Biochemist: The target is a DUF1488 family protein from Vibrio: MSEWNFENSDRWYQVDPEQIKFDGEFNGIRCVFAVSVSEINDHFNSYDSRANAEENFDENQSFFYDLAIEAADGDEPEFDDDEPYFHFIDL

The starting binder is a nanobody: EVQLVESGGGLVQPGGSLTLSCAASGFIYHQGVWAWYRQAPGKKRELVAYIHYISGAAYMKSVKGRFTISRDNAKNSVYLQMNSLRAEDTAVYYCAAVGNTYDTWYWGQGTLVTVSS

Co-folded model of the target and the binder:
């Protein structure tokens, strides 16, 4: 059945722009999500640093996974020639 | 334009219960995330509970089993039932929501919960 799976998700930091990225799978297809470091920190009312954004993400992983599902909005994943299926998460 | 209005806060003794309500005015897309946050003086804002239309409800560790989030889509409202309240639950509680329309988070102004003997 069609299912999102984040059991093997990794997250990583990326500059330019500063983002926390993470992945999940929809029916076995890898999808990548990005969320702004500063937006994470604003959302949790934390000082704007990489360390705080990573902590806020790590403490609330299931929340970010559910936001990823919302960002996909029921759209079927498609491969980009250069990247896996990608969504930006707004906070 | 959307506004979230919290109610139900107040003073309660340890071990007591309160129900917080959050009503949205204006048009909100009903498929999204509704959340309760709290912030005590000198602390960062914590995600207390949220509800997602697919995955259901989730809770921070310290409130799991004591708090229950629920929603009533017909009333465009979300609730937080808080039982077995403790002094450390004292905070301003904020309702927040995001839907599929305009990708905008909406925040309430907060309602104070004080747990004190």
């Amino acid at each position: 059945m069609s299912e999102w799976n984040f059991e093997n998700s990794d997250r990583w930091y990326q500059v330019d722009p500063e983002q926390i990225k993470f992945d999940g799978e929809f029916n076995g297809i890898r999808c990548v999500f990005a969320v702004s470091v500063s937006e994470i920190n604003d959302h949790f009312n934390s000082y704007d640093s990489r360390a705080n954004a990573e902590e806020n993400f790590d403490e609330n992983q299931s929340f970010f996974y559910d936001l990823a599902i919302e960002a996909a909005d029921g759209d079927e994943p498609e491969f980009d020639d250069d990247e896996p299926y990608f969504h930006f998460i707004d906070l | 334009e959307v506004q979230l209005v919290e109610s139900g806060g107040g003073l309660v003794q340890p071990g007591g219960s309160l129900t917080l309500s959050c009503a949205a005015s204006g048009f909100i897309y009903h498929q999204g995330v509704w959340a309760w946050y709290r912030q005590a003086p000198g602390k960062k804002r914590e995600l207390v509970a949220y509800i997602h239309y697919i995955s259901g409800a989730a809770y921070m560790k310290s409130v799991k089993g004591r708090f229950t989030i629920s929603r009533d889509n017909a009333k465009n409202s979300v609730y937080l039932q808080m039982n077995s309240l403790r002094a450390e639950d004292t905070a301003v509680y904020y309702c927040a929501a995001v839907g599929n329309t305009y990708d905008t988070w909406y925040w309430g102004q907060g309602t104070l919960v004080t747990v004190s003997s």

Where do they meet?

Structural biologist: Every structure and outcome here is predicted, with no binding measurements involved. Numbering runs sequentially along each chain. The target site is largely helical and acidic, with hydrophobic F63 and L67 beside D66 and E70. The binder's CDR loops cover this patch, while its framework meets target H43 to N45.

Biochemist: Which direction does binding move with Q31K+N100R?

Structural biologist: Downward, by prediction. Binder Q31 in CDR1 grazes target E70, and N100 in CDR3 hydrogen-bonds to target D73. Positive charges might seem suited to those acids, but the mutant has no reliable pose to explain the drop.

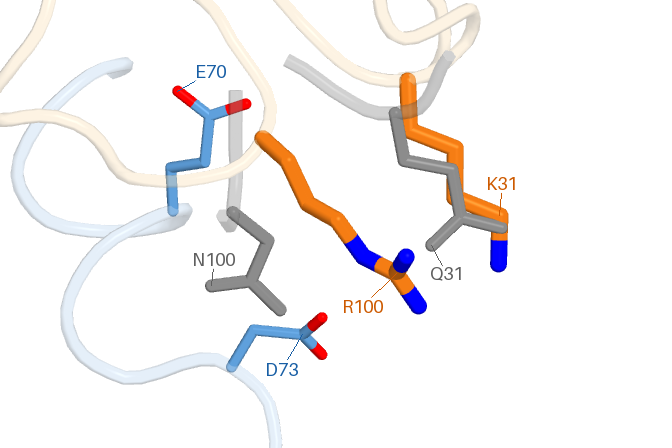
Q31K+N100R near target E70 and D73, with old side chains gray, new ones orange and target residues blue. Dashes in these pictures mark polar contacts in a single prediction; the discussion ignores those that don't recur across predictions.

Biochemist: Does Y50I+Y53N leave binding better or worse?

Structural biologist: Worse, as modelled. In CDR2, Y50 hydrogen-bonds to target S62, D66 and the F63 backbone, while binder Y53 only brushes target E70. The new contacts are uncertain, but isoleucine lacks tyrosine's hydroxyl, a plausible cost.

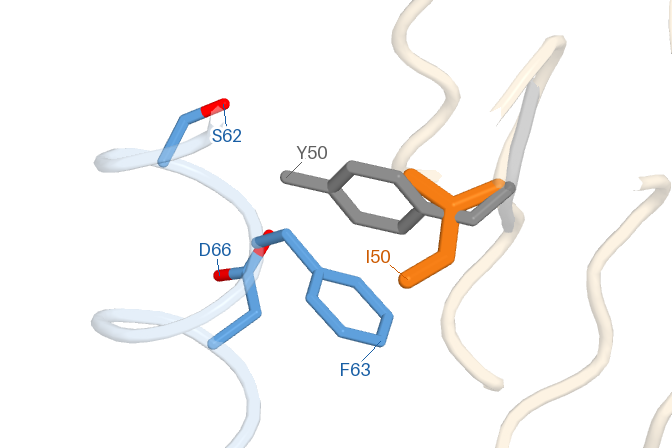
Y50I overlaid on the earlier pose, beside target S62, F63 and D66.

Biochemist: Suppose Q31P+Y50F were present. Would this be a poorer binder?

Structural biologist: Yes, it is predicted to be poorer, with no dependable pose. Phenylalanine keeps the ring that rests against target F63 but loses the hydroxyl, and proline may distort CDR1. Either could be responsible.

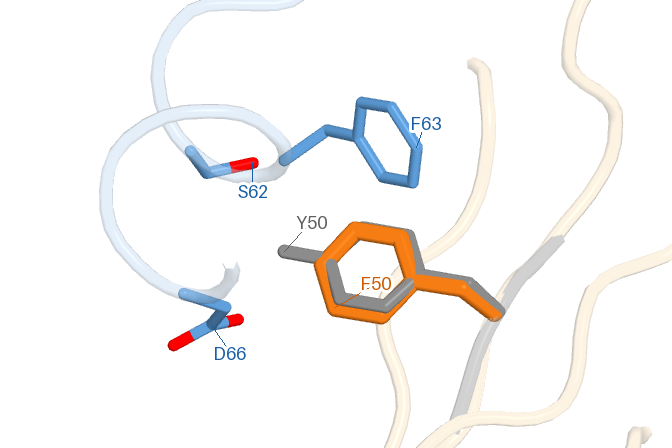
Y50F overlaid on the earlier pose, beside target S62, F63 and D66.

Biochemist: Which way does V33L+N100I move binding?

Structural biologist: Upward in the prediction, so this replaces the start as the working design. Binder V33 touches target L67, whereas the longer leucine reaches target F63 and D66. Binder I100 gives up the hydrogen bond to target D73, and some framework contacts go, including K44's salt bridge to target E59. Better hydrophobic packing may outweigh those losses, though neither edit is isolated.

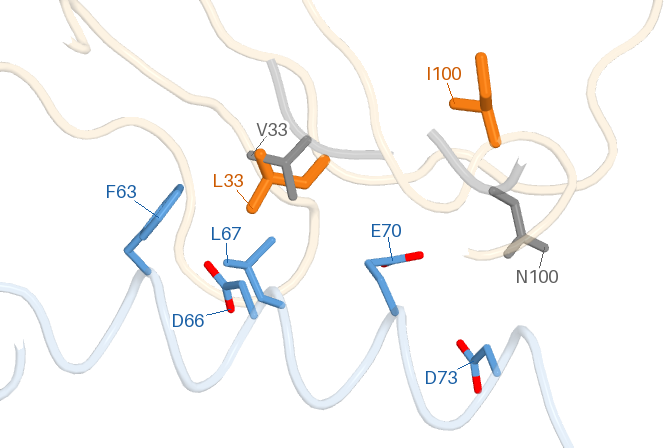
V33L+N100I with target F63, D66, L67, E70 and D73.

Biochemist: Is H52Y better or worse than that working design?

Structural biologist: Predicted binding is worse. Binder H52 hydrogen-bonds to target D66 and E70 and lies against I69. Tyrosine may be too bulky there, although its placement is unresolved.

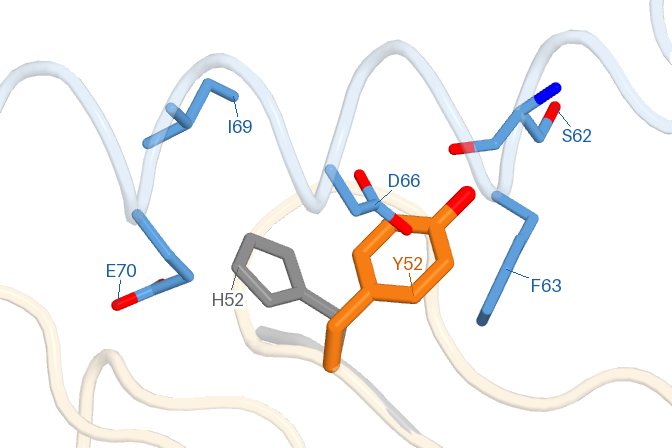
H52Y overlaid on the earlier pose, near target D66, I69 and E70.

Biochemist: Would Y50M+D103L make a poorer binder?

Structural biologist: Yes, a far poorer one, as computed. Binder Y50 contacts target F63 and bonds to its backbone, while binder D103 skims target E70 and A71. No trustworthy pose emerges, but losing tyrosine's ring and hydroxyl seems the likelier cause.

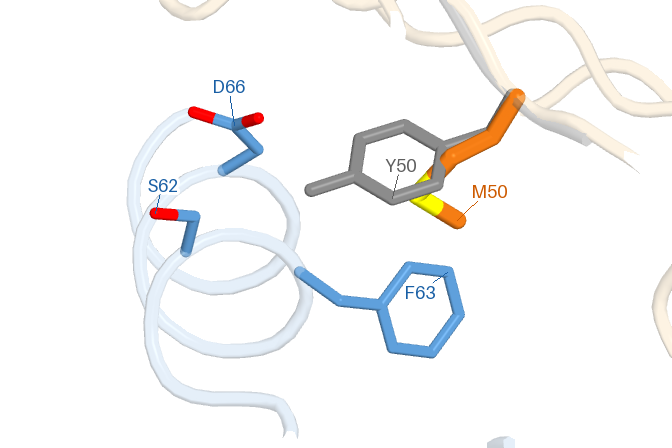
Y50M overlaid on the earlier pose, beside target S62, F63 and D66.

Biochemist: Where does binding go with S55K+W105V?

Structural biologist: Sharply downward, by prediction. Binder S55 hydrogen-bonds to target D66. In CDR3, W105 nestles against target L67 and L91 and bonds to the D90 backbone. The mutant cannot be placed reliably, but valine offers neither the indole's broad surface nor its hydrogen-bond donor.

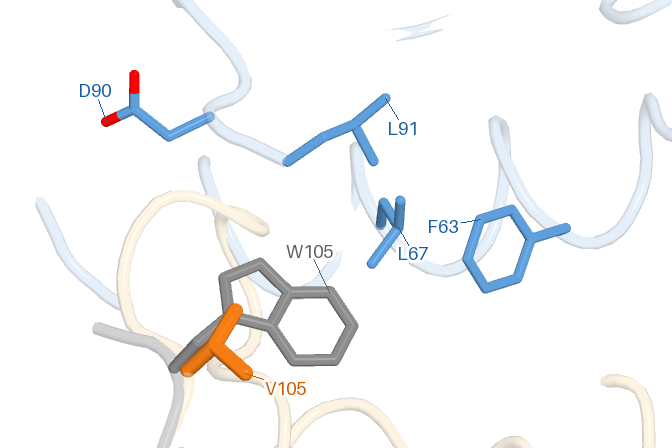
W105V overlaid on the earlier pose, among target F63, L67, D90 and L91.

Biochemist: Tell me whether H52K+V98R binds better or worse.

Structural biologist: Far worse in the model, with its contacts uncertain. Binder H52 loses the ring that bonds to target D66 and E70, and binder V98, which lightly touches target L67 and E70, becomes long and charged. Crowding near the hydrophobic patch may outweigh any attraction to the acids.

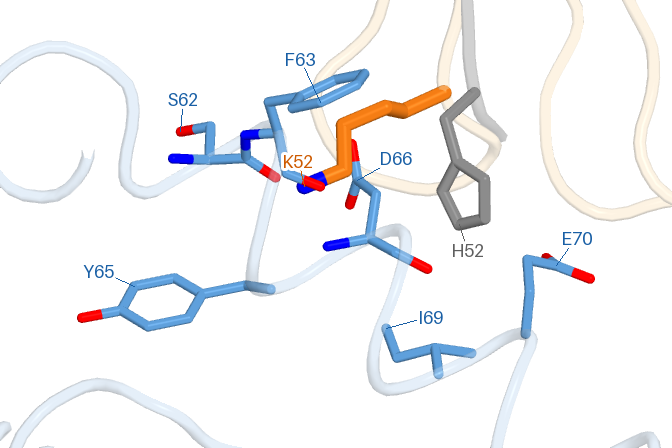
H52K overlaid on the earlier pose, near target D66, I69 and E70.

Biochemist: Suppose H52N+S55R were present. Would binding suffer?

Structural biologist: No, it is predicted to be about as good, and the working design stays. Both positions lose their hydrogen bonds to target D66, and neither new side chain holds a lasting contact. However, binder K44 regains its salt bridge to target E59, and binder R45 its backbone bond to target F44, which may compensate.

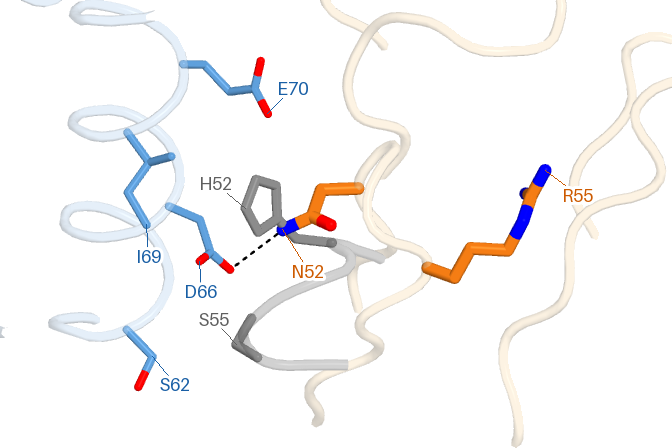
H52N+S55R with target S62, D66, I69 and E70.

Biochemist: Which direction does S55G+W105T take binding?

Structural biologist: Steeply downward, as computed, leaving no clear pose. Glycine cannot make serine's side-chain bond to target D66, and threonine is probably too small to span target L67 and L91 as tryptophan does.

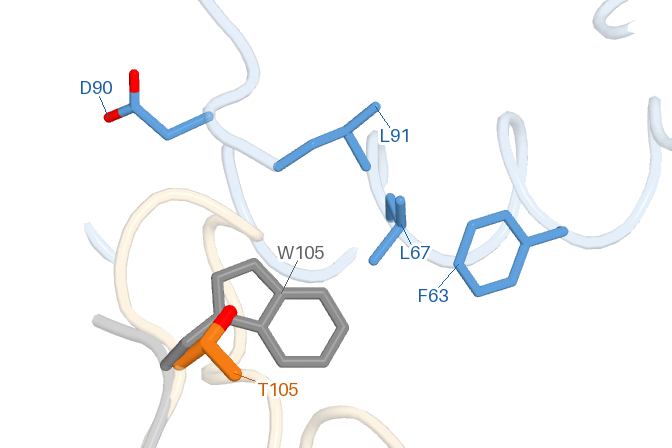
W105T overlaid on the earlier pose, among target F63, L67, D90 and L91.

Biochemist: Does Y50N+S55A leave binding better or worse?

Structural biologist: Far worse, by prediction. This removes the hydroxyls that bond to target D66 and the F63 backbone. The new arrangement is uncertain, but asparagine, though polar, probably lacks tyrosine's reach and packing surface.

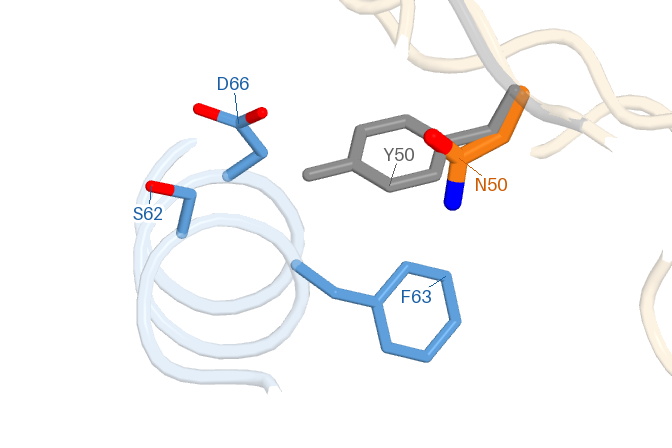
Y50N overlaid on the earlier pose, beside target S62, F63 and D66.

Biochemist: Would I54N alone make a poorer binder?

Structural biologist: Yes, a far poorer one in the model. Binder I54 in CDR2 leans on target I69. Although the mutant's pose is unresolved, the result suggests that this hydrophobic contact matters and that a polar amide substitutes badly.

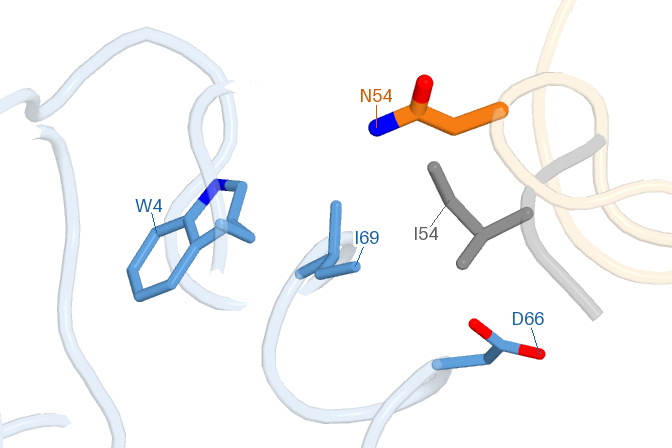
I54N with target W4, D66 and I69.

Biochemist: Which way does binding move with S55G alone?

Structural biologist: Downward, as predicted, with no reliable pose. The serine bond to target D66 goes, but H52N+S55R tolerates that loss, so glycine's flexibility may also matter. The drop is smaller than with S55G+W105T, implicating the tryptophan edit there.

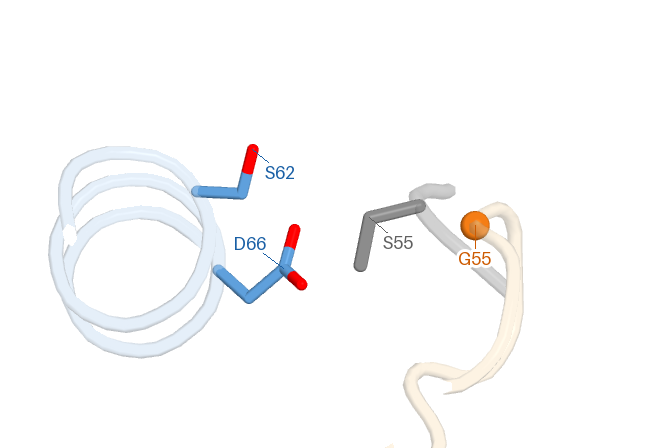
S55G overlaid on the earlier pose, beside target S62 and D66.

Biochemist: Is S55Y+G99A better or worse than the working design?

Structural biologist: Computed binding is far worse. A large ring replaces the serine bonded to target D66, and binder G99, which grazes target E70, gains a methyl group. Crowding or altered CDR3 geometry is possible, but no dependable structure distinguishes them.

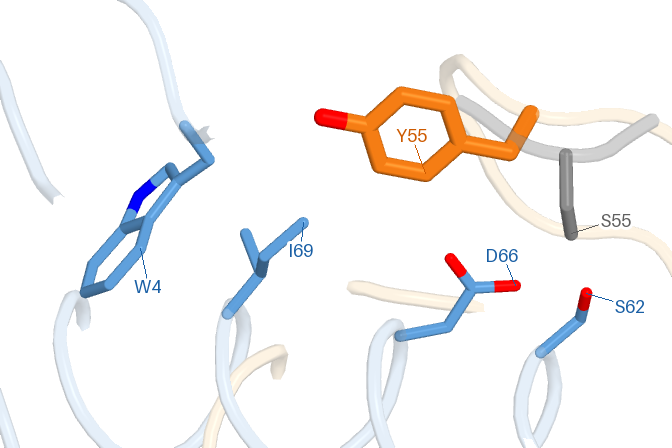
S55Y overlaid on the earlier pose, near target W4, S62, D66 and I69.

Biochemist: Suppose D103L were present by itself. Would the binder be poorer?

Structural biologist: No, it is predicted to be better, and becomes the working design. Aspartate only skims target E70 and A71, whereas leucine settles against A71. Adding packing while removing a negative charge near an acidic surface probably helps. This also points to Y50M as the liability in Y50M+D103L.

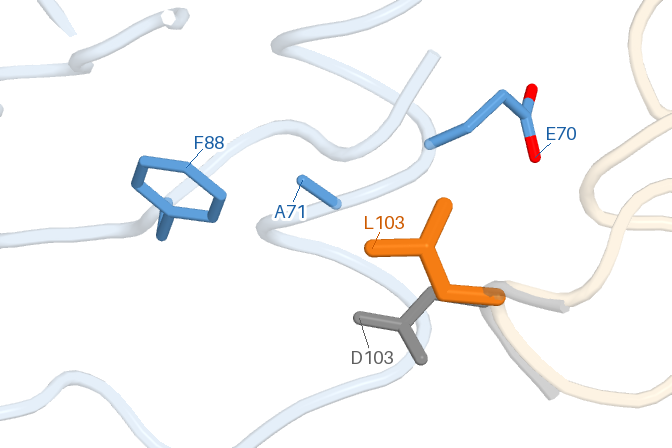
D103L with target E70, A71 and F88.

Biochemist: Where does Y53H+A58W move binding?

Structural biologist: Strongly upward in the prediction, and both edits join the working design. Binder Y53 only brushes target I69, E70 and D73, while histidine hydrogen-bonds to E70. Binder A58 has no stable contact, and tryptophan just reaches target E59, N60 and S62. The pose shifts: binder Q39 and K44 gain hydrogen bonds to target N45 and N56, while binder H52 loses its bond to target D66. The gain could reflect either edit or their combined effect on the pose.

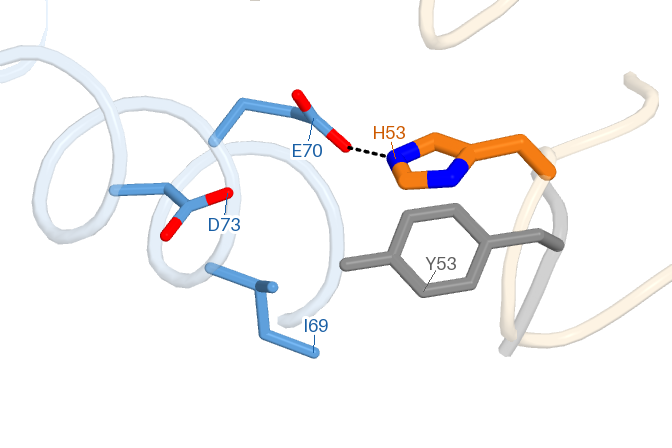
Y53H with target I69, E70 and D73.

Biochemist: Tell me whether T101S+W105H binds better or worse than that.

Structural biologist: Far worse, as modelled. Binder T101 lightly touches target G74 and D75, whereas binder W105 sits against target H43, F63, L67 and L91. Neither replacement keeps a stable contact, the pose moves, and binder L103 leaves target A71 and I89. Histidine's smaller ring probably cannot fill the tryptophan's space.

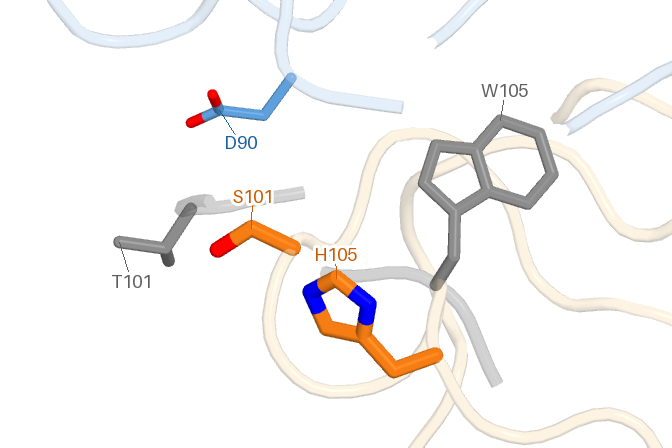
T101S+W105H near target D90, with the old binder overlaid on the new pose.

Biochemist: Would G32H+Y50F make a poorer binder?

Structural biologist: Yes, far poorer by prediction, with no settled pose. Binder G32 grazes target E70, and histidine adds bulk there. Phenylalanine removes the hydroxyl through which binder Y50 bonds to target D66 and the S62 and F63 backbones. That loss is a plausible cause, though Y50F never appears alone.

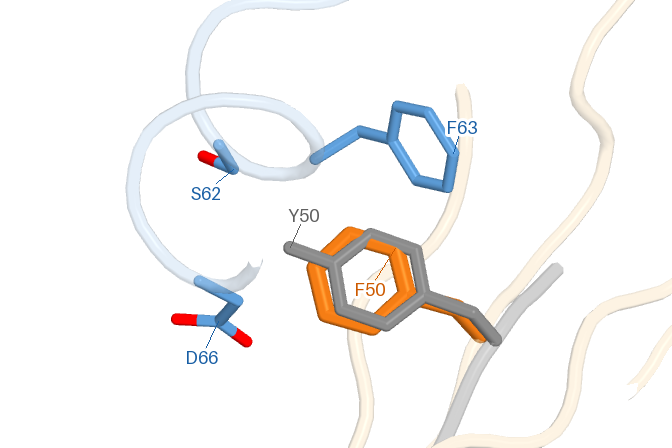
Y50F with target S62, F63 and D66.

Biochemist: Which design comes out best overall?

Structural biologist: The one carrying V33L+Y53H+A58W+N100I+D103L, predicted to bind far better than the start, with a confidently modelled interface: EVQLVESGGGLVQPGGSLTLSCAASGFIYHQGLWAWYRQAPGKKRELVAYIHHISGAWYMKSVKGRFTISRDNAKNSVYLQMNSLRAEDTAVYYCAAVGITYLTWYWGQGTLVTVSS

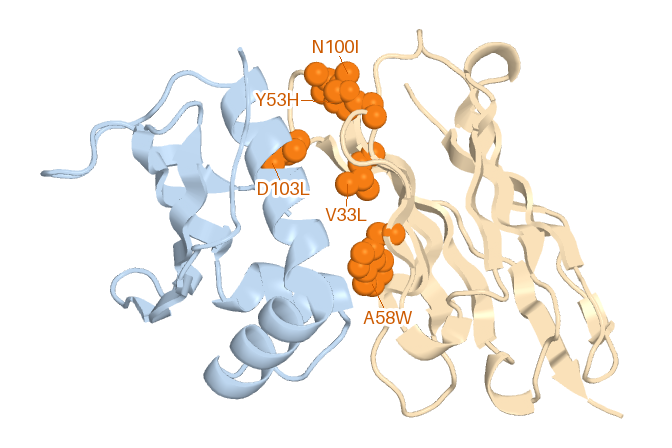
The final complex, with the target pale blue, the binder pale orange and side chains that differ from the start as orange spheres.

Biochemist: What does this target want from a binder?

Structural biologist: The predictions favor hydrophobic packing bordered by well-placed hydrogen bonds. Binder W105 supplies a broad ring against target F63, L67 and L91, and binder Y50 a ring and hydroxyl beside target S62, F63 and D66. Every mutant replacing either fares worse, though always with a second edit. Leucine suits binder position 103, and isoleucine is preferred to asparagine at 54. Binder L33 with I100, and H53 with W58, are favored as pairs.

Around that core, binder H52 and H53 bond to target E70, and binder S55 to target D66. The framework contributes too: Y37, Q39, R45 and W107 hold target H43 to N45, while binder K44 pairs with target E59 and binder L47 covers target F63.

On the binder, the predictions argue against shrinking 50 or 105, tyrosine at 52 and glycine at 55. They also discourage adding positive charge merely because the target is acidic, since no mutant introducing lysine or arginine improves on the working design.